Client: The target is a bacterial DNA-binding transcriptional regulator of the MarR family.

Target sequence: MSAPSRIGEVMALDRLVHEPARLLILAVLANAKEVEFGFLEQVSGLSKGNLSSHMSKLEAGGLIEVKKSFRGKRPLTELRITTAGRKALADYRQRLAAVMQELPDTPATRKS

Starting minibinder: QSLEEKLKGDPDAAEFFGKVSGALLGDEDFPVSEGVFRPENDKSEEQQELYREIYRELLRKLRQ

This is the structural model for those sequences.
């Protein structure tokens, strides 16, 4: 049984980005070289704990990189989207487009 | 006031909305981005609320 089957890939991607907040975090990151954690707090309105949880799951899935450093003496957390994260966004858009094509037509006429 | 009208009055927010929605809904590969997003200390509370409104609206659309 092949682990990288098309169905298995869609299901794995779905689990990582099925949460709209994580998907939107990826979209924000895709438009910058680096994004500071504080910026995501400001624009999302998510609690620090909630945002950190999403960030950890994305990092564990390899979709983002997290760099902890300092600006002067102040701690700084910066996020970057990875190539895999960009692919996950692209695959999500392709999946969404395919679903929308099926939904606008009469479902009973679907040949498969 | 609708989100569309608020965005007309705030070009930075409109750019944010366009870039993020383009990453979610666009037909092209994502462009390589050069910028850095950092917290902005001089944004008014009204401006920060607009960004939250954008974020929530995009979430709502994604759930459809």
């Amino acid at each position: 049984m092949s682990a990288p089957s098309r169905i298995g890939e869609v299901m794995a991607l779905d689990r990582l980005v099925h949460e709209p907040a994580r998907l939107l975090i990826l979209a924000v990151l895709a438009n910058a070289k680096e994004v500071e954690f504080g910026f995501l707090e400001q624009v999302s309105g998510l609690s620090k704990g909630n945002l950190s949880s999403h960030m950890s799951k994305l990092e564990a899935g390899g979709l983002i990189e997290v760099k902890k450093s300092f600006r002067g003496k102040r701690p700084l957390t910066e996020l970057r989207i990875t190539t895999a994260g960009r692919k996950a966004l692209a695959d999500y858009r392709q999946r969404l487009a395919a679903v929308m094509q099926e939904l606008p037509d009469t479902p009973a006429t679907r040949k498969s | 006031q609708s989100l569309e009208e608020k965005l007309k009055g705030d070009p930075d927010a409109a750019e944010f909305f366009g870039k993020v929605s383009g990453a979610l809904l666009g037909d092209e590969d994502f462009p390589v981005s050069e910028g850095v997003f950092r917290p902005e200390n001089d944004k008014s509370e009204e401006q920060q609320e607009l960004y939250r409104e954008i974020y929530r609206e995009l979430l709502r659309k994604l759930r459809q």

Consultant: All structures and binding effects here are computed, not measured, and may be mistaken.

Client: What does the binder swap V20A do?

Consultant: It gives a far poorer predicted binder. V20, in the binder's second helix, rests against target V28, and with alanine there is no reliable binding pose. Losing two methyl groups probably leaves that hydrophobic contact underfilled.

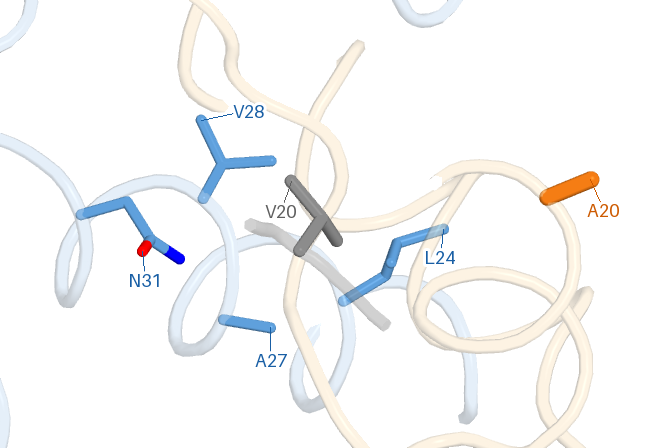
V20A near target L24, A27, V28 and N31, with the old side chain gray, the new one orange and target residues blue. The close-ups each come from a single predicted structure, whose polar contacts are dashed; the description keeps to bonds found in a majority of the models.

Client: And R52M, in the third helix?

Consultant: The predicted effect is strongly negative. R52 hydrogen-bonds to the backbone of target Q42 and touches target G45. Methionine's side chain cannot donate that bond, which may be why the variant has no convincing placement.

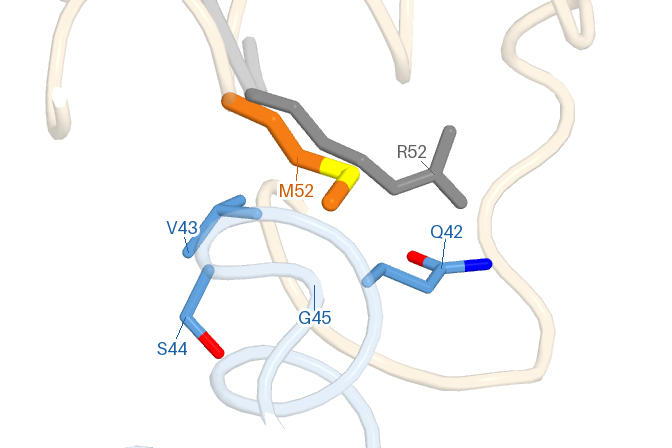
R52M beside target Q42, V43, S44 and G45.

Client: What about R38V, in the binder's long loop?

Consultant: It is expected to be a much weaker binder. R38 forms a salt bridge with target E36, though it also lies near the positive target R71. Valine removes both attraction and repulsion, and the pose becomes uncertain, suggesting that the contact with E36 matters more.

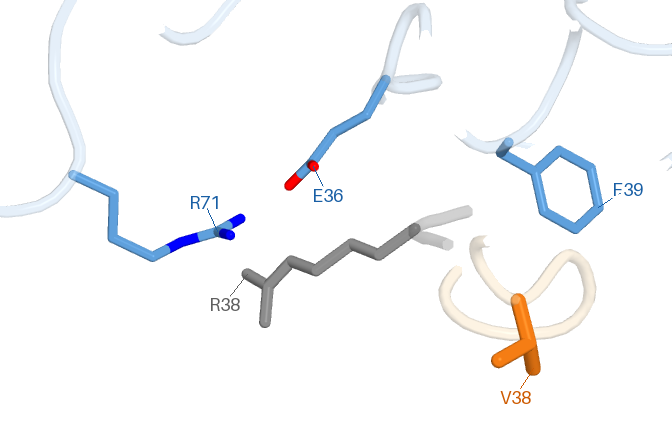
R38V with target E36, F39 and R71.

Client: How does R63I fare?

Consultant: This variant is predicted to bind far more weakly. R63, at the end of the third helix, leans on target P20. With isoleucine the complex cannot be modelled reliably, a larger effect than that contact readily explains.

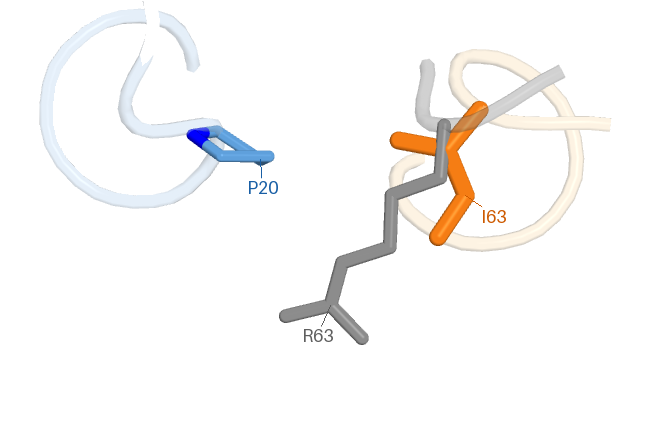
R63I next to target P20.

Client: And next door, L62V?

Consultant: That is a much poorer predicted binder. L62 lies against target P20 and L23, while the valine variant finds no dependable pose. The shorter side chain may fail to reach this hydrophobic patch, and valine also suits helices less well.

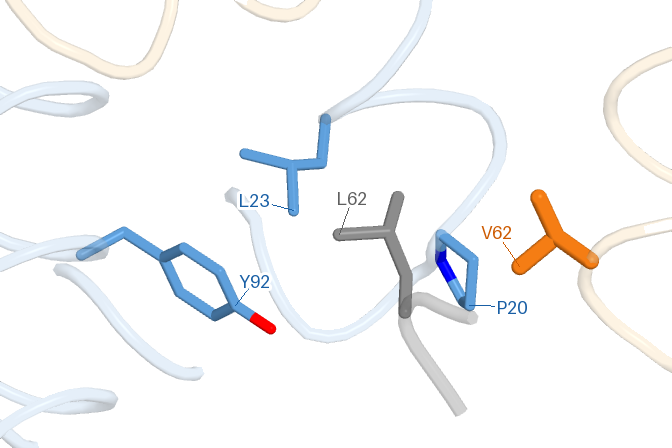
L62V near target P20, L23 and Y92.

Client: What happens with L59S?

Consultant: The predicted effect is negative. From the third helix, L59 covers target P20, A21 and L24. Small, polar serine is probably a poor match for that nonpolar surface, although the pose is too uncertain to assign its contacts.

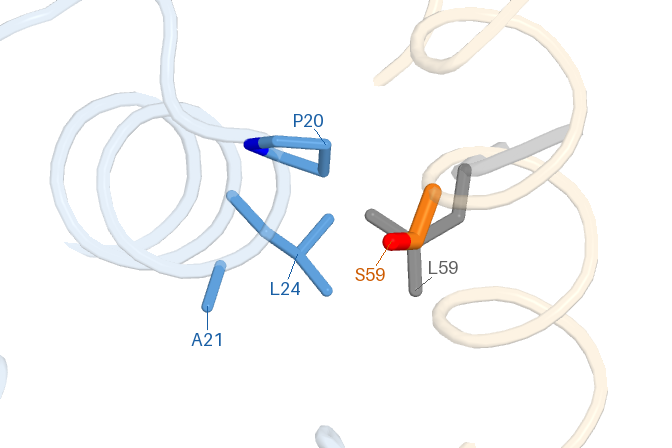
L59S with target P20, A21 and L24.

Client: What about S33T, in the loop?

Consultant: It is expected to be a weaker binder. S33 hydrogen-bonds to the backbone of target N31 and sits against target A32. Threonine keeps a hydroxyl, yet no clear pose emerges, so perhaps its extra methyl disturbs a close fit.

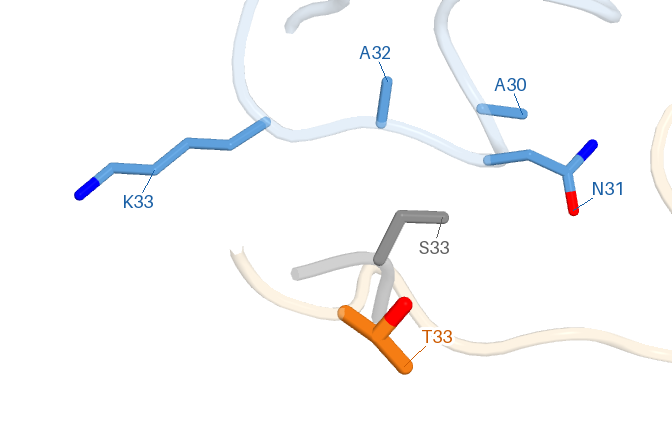
S33T beside target A30, N31, A32 and K33.

Client: And reversing a binder charge with E34R?

Consultant: The variant is predicted to bind more weakly. Binder E34, in the loop, only grazes target K33. Arginine could repel that lysine, but without a trustworthy pose this remains a guess.

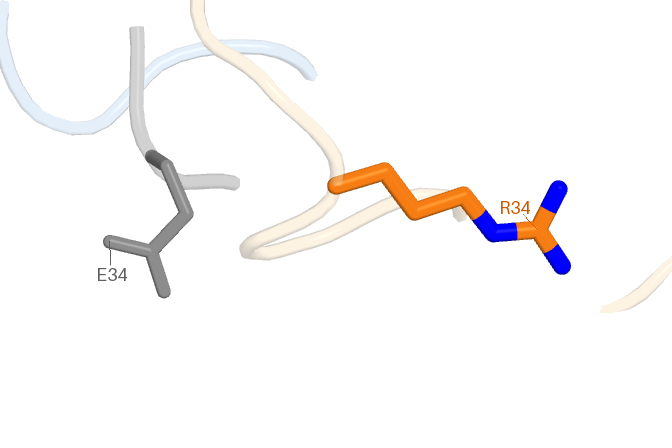
Close-up of the binder swap E34R.

Client: How about P31Y?

Consultant: The predicted effect is strongly negative. Binder P31 hardly meets target A30, and the tyrosine variant has no well-defined placement. The contacts do not explain this; proline may help shape the loop.

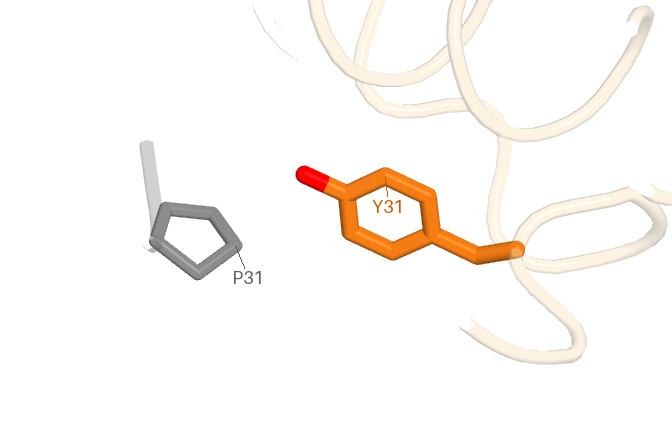
Close-up of the binder swap P31Y.

Client: Still from the starting sequence, what does F30P do?

Consultant: It gives a far better predicted binder and becomes the best design so far. In the loop, F30 touches target A30, R86, L89 and R93, whereas proline packs only against A30. Binder G26 also loses its backbone hydrogen bond to target R93. In exchange, binder E34 gains a salt bridge with target K33, and binder L62 reaches target Y92. Proline restricts the backbone, so it may hold the loop in a shape that seats the whole binder better.

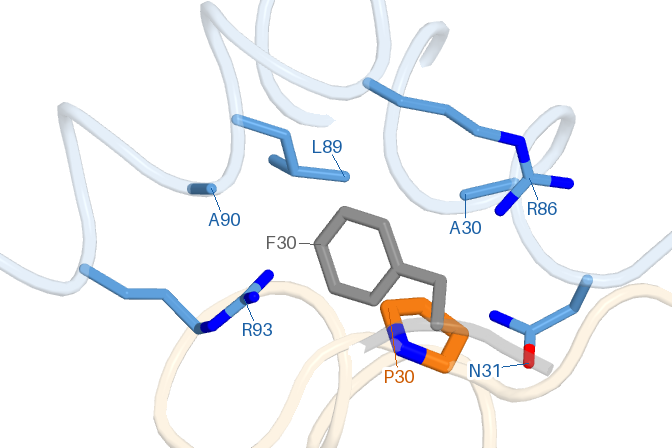
F30P among target A30, N31, R86, L89, A90 and R93.

Client: With F30P carried forward, what about F37P?

Consultant: That is expected to be a much weaker binder. F37 nestles among target V28, N31, A32, V35 and F39, and its backbone hydrogen-bonds to those of target E34 and E36. Proline, lacking both the aromatic ring and a backbone NH, merely brushes target A32. The loop also loses its hydrogen bond from S33 and its salt bridge to target K33, and new third-helix contacts with target Q42 and G45 apparently cannot compensate.

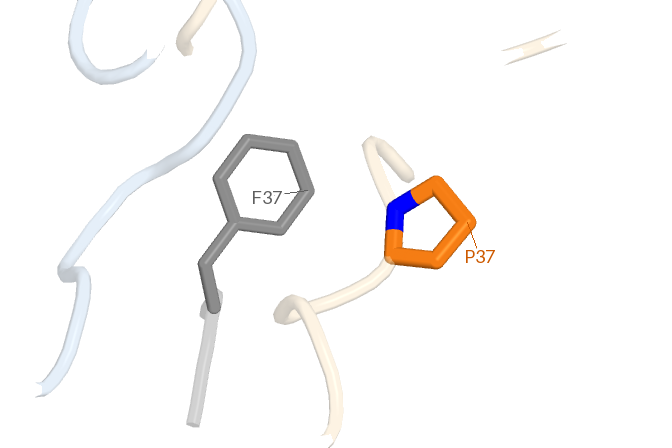
Close-up of the binder swap F37P.

Client: And L25F, in the second helix?

Consultant: This variant is predicted to bind more tightly, so the best design so far now carries F30P/L25F. Leucine only skims target R93 and L96, while phenylalanine settles against L96. The larger ring probably closes a gap to that hydrophobic side chain.

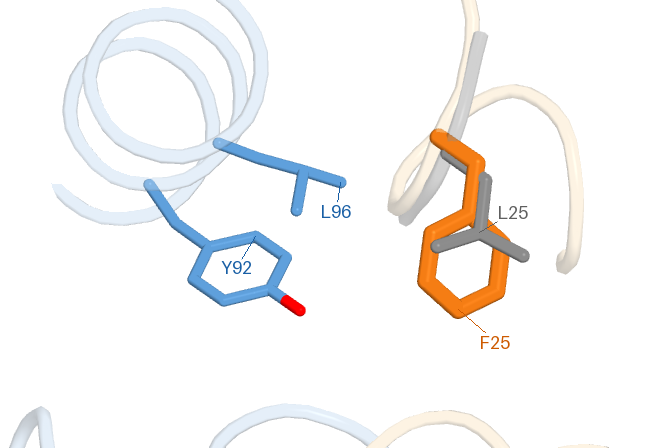
L25F near target Y92 and L96.

Client: On that background, what does R63S do?

Consultant: Predicted binding is about the same, and the swap is not kept. Serine gives up most of arginine's contact with target P20, so that contact seems dispensable here. R63I belongs to a different background, which prevents a direct comparison.

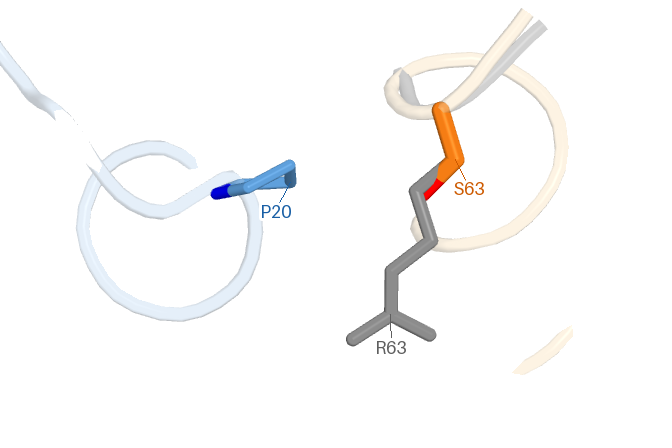
R63S next to target P20.

Client: And L62S?

Consultant: It is a poorer predicted binder. In the best design so far, L62 fits against target P20, L24 and Y92; serine makes only glancing contact with target P20, L23 and Y92. Together with L62V, this suggests that the patch needs both leucine's reach and its nonpolar character.

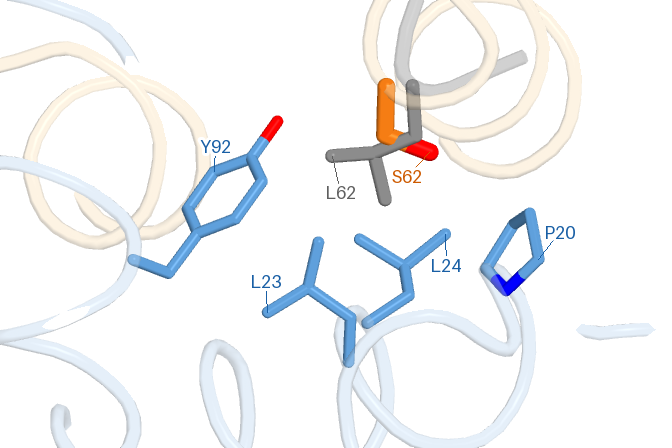
L62S with target P20, L23, L24 and Y92.

Client: What about Y55V, in the third helix?

Consultant: The predicted effect is roughly neutral, so tyrosine stays. Y55 contacts target L24, V43 and S44, and valine retains L24 and S44. Binder F37 also loses contact with target N31, and binder L62 with target L24, at no evident cost. The aromatic ring appears unnecessary.

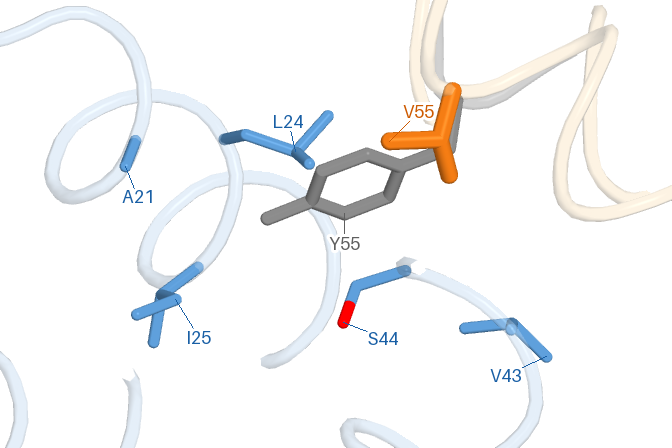
Y55V near target A21, L24, I25, V43 and S44.

Client: How does E45P fare?

Consultant: It is expected to bind about as well, and is not carried forward. Neither residue makes steady contact with the target. Proline often disrupts helices, but this position is near the start of the third helix, where it is usually easier to accommodate.

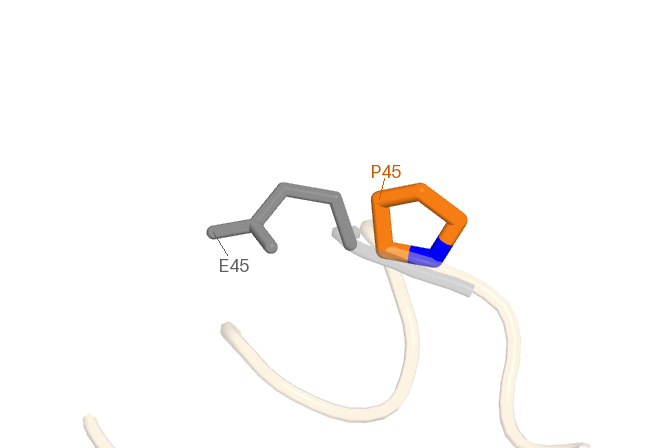
Close-up of the binder swap E45P.

Client: And F16L, in the second helix?

Consultant: That variant is predicted to bind more weakly. F16 spans target V28 and F39, whereas leucine reaches only F39, and binder L62 loses contact with target L24. Being hydrophobic seems insufficient here without the ring's breadth.

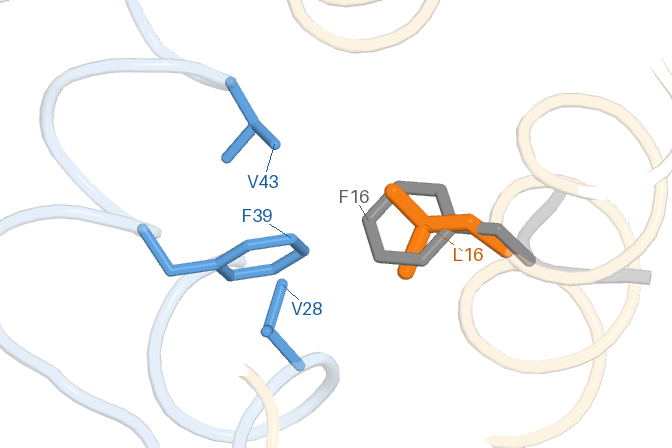
F16L beside target V28, F39 and V43.

Client: What does Y55M do?

Consultant: Predicted binding is essentially unchanged, and the best design so far stands. Methionine keeps tyrosine's contacts with target L24, V43 and S44 and adds target V28. As with valine, the position looks tolerant, and an extra contact need not bring a gain.

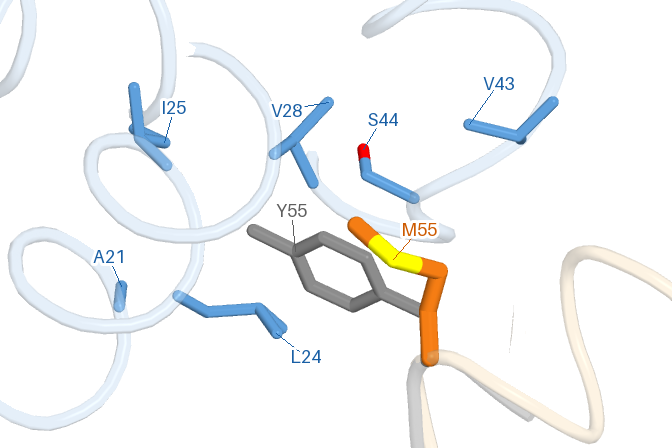
Y55M among target A21, L24, I25, V28, V43 and S44.

Client: And S33W?

Consultant: The predicted effect is negative. Tryptophan lies against target N31 and A32 and makes a backbone hydrogen bond with target K33. However, serine's bond to the target N31 backbone disappears, as does the packing of binder F25 against target L96. Considering S33T too, the site seems to prefer a small, unbranched hydrogen-bond donor.

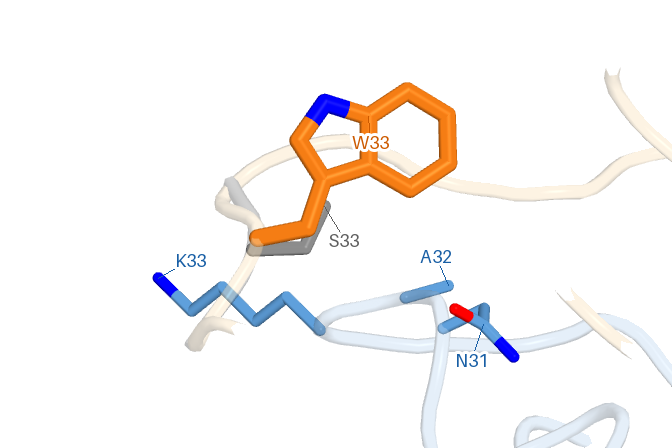
S33W beside target N31, A32 and K33.

Client: Which design is best overall?

Consultant: The one carrying F30P/L25F, a far better predicted binder than the start, with a confidently modelled interface.

Its sequence: QSLEEKLKGDPDAAEFFGKVSGALFGDEDPPVSEGVFRPENDKSEEQQELYREIYRELLRKLRQ

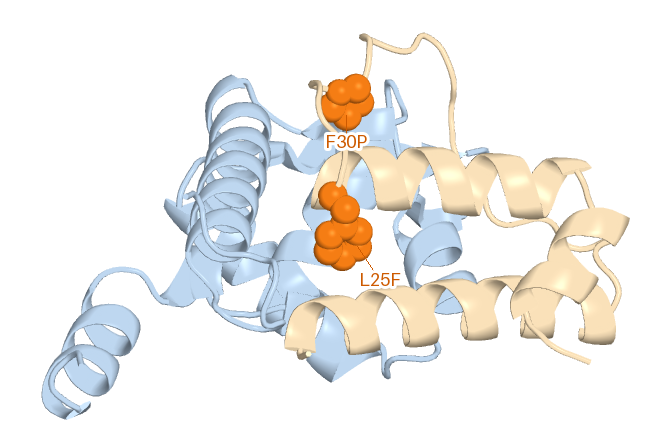
The whole final complex, with the target pale blue, the binder pale orange and the side chains of binder F25 and P30 as orange spheres.

Client: So what does this target want from a binder?

Consultant: The predictions favor hydrophobic coverage from two helices. In the second, binder F16 offers a broad ring to target V28 and F39, binder V20 fills in beside target V28, and binder F25 reaches target L96. In the third, binder L59 and L62 cover the patch around target P20 and L24.

In the connecting loop, they favor proline at binder positions 30 and 31, a small hydrogen-bonding serine at 33, glutamate over arginine at 34, and arginine at 38 to pair with target E36. Binder F37 appears central, supplying both aromatic packing and backbone hydrogen bonds.

They argue against shrinking binder positions 16, 20, 59 or 62, adding bulk at 33, or placing proline at 37. R52M and R63I are also disfavored, though they are seen only on the starting background, as are the swaps at 20, 31, 34, 38 and 59. In the final design, there appears to be room for proline at 45, valine or methionine at 55, or serine at 63, each with little predicted change in binding.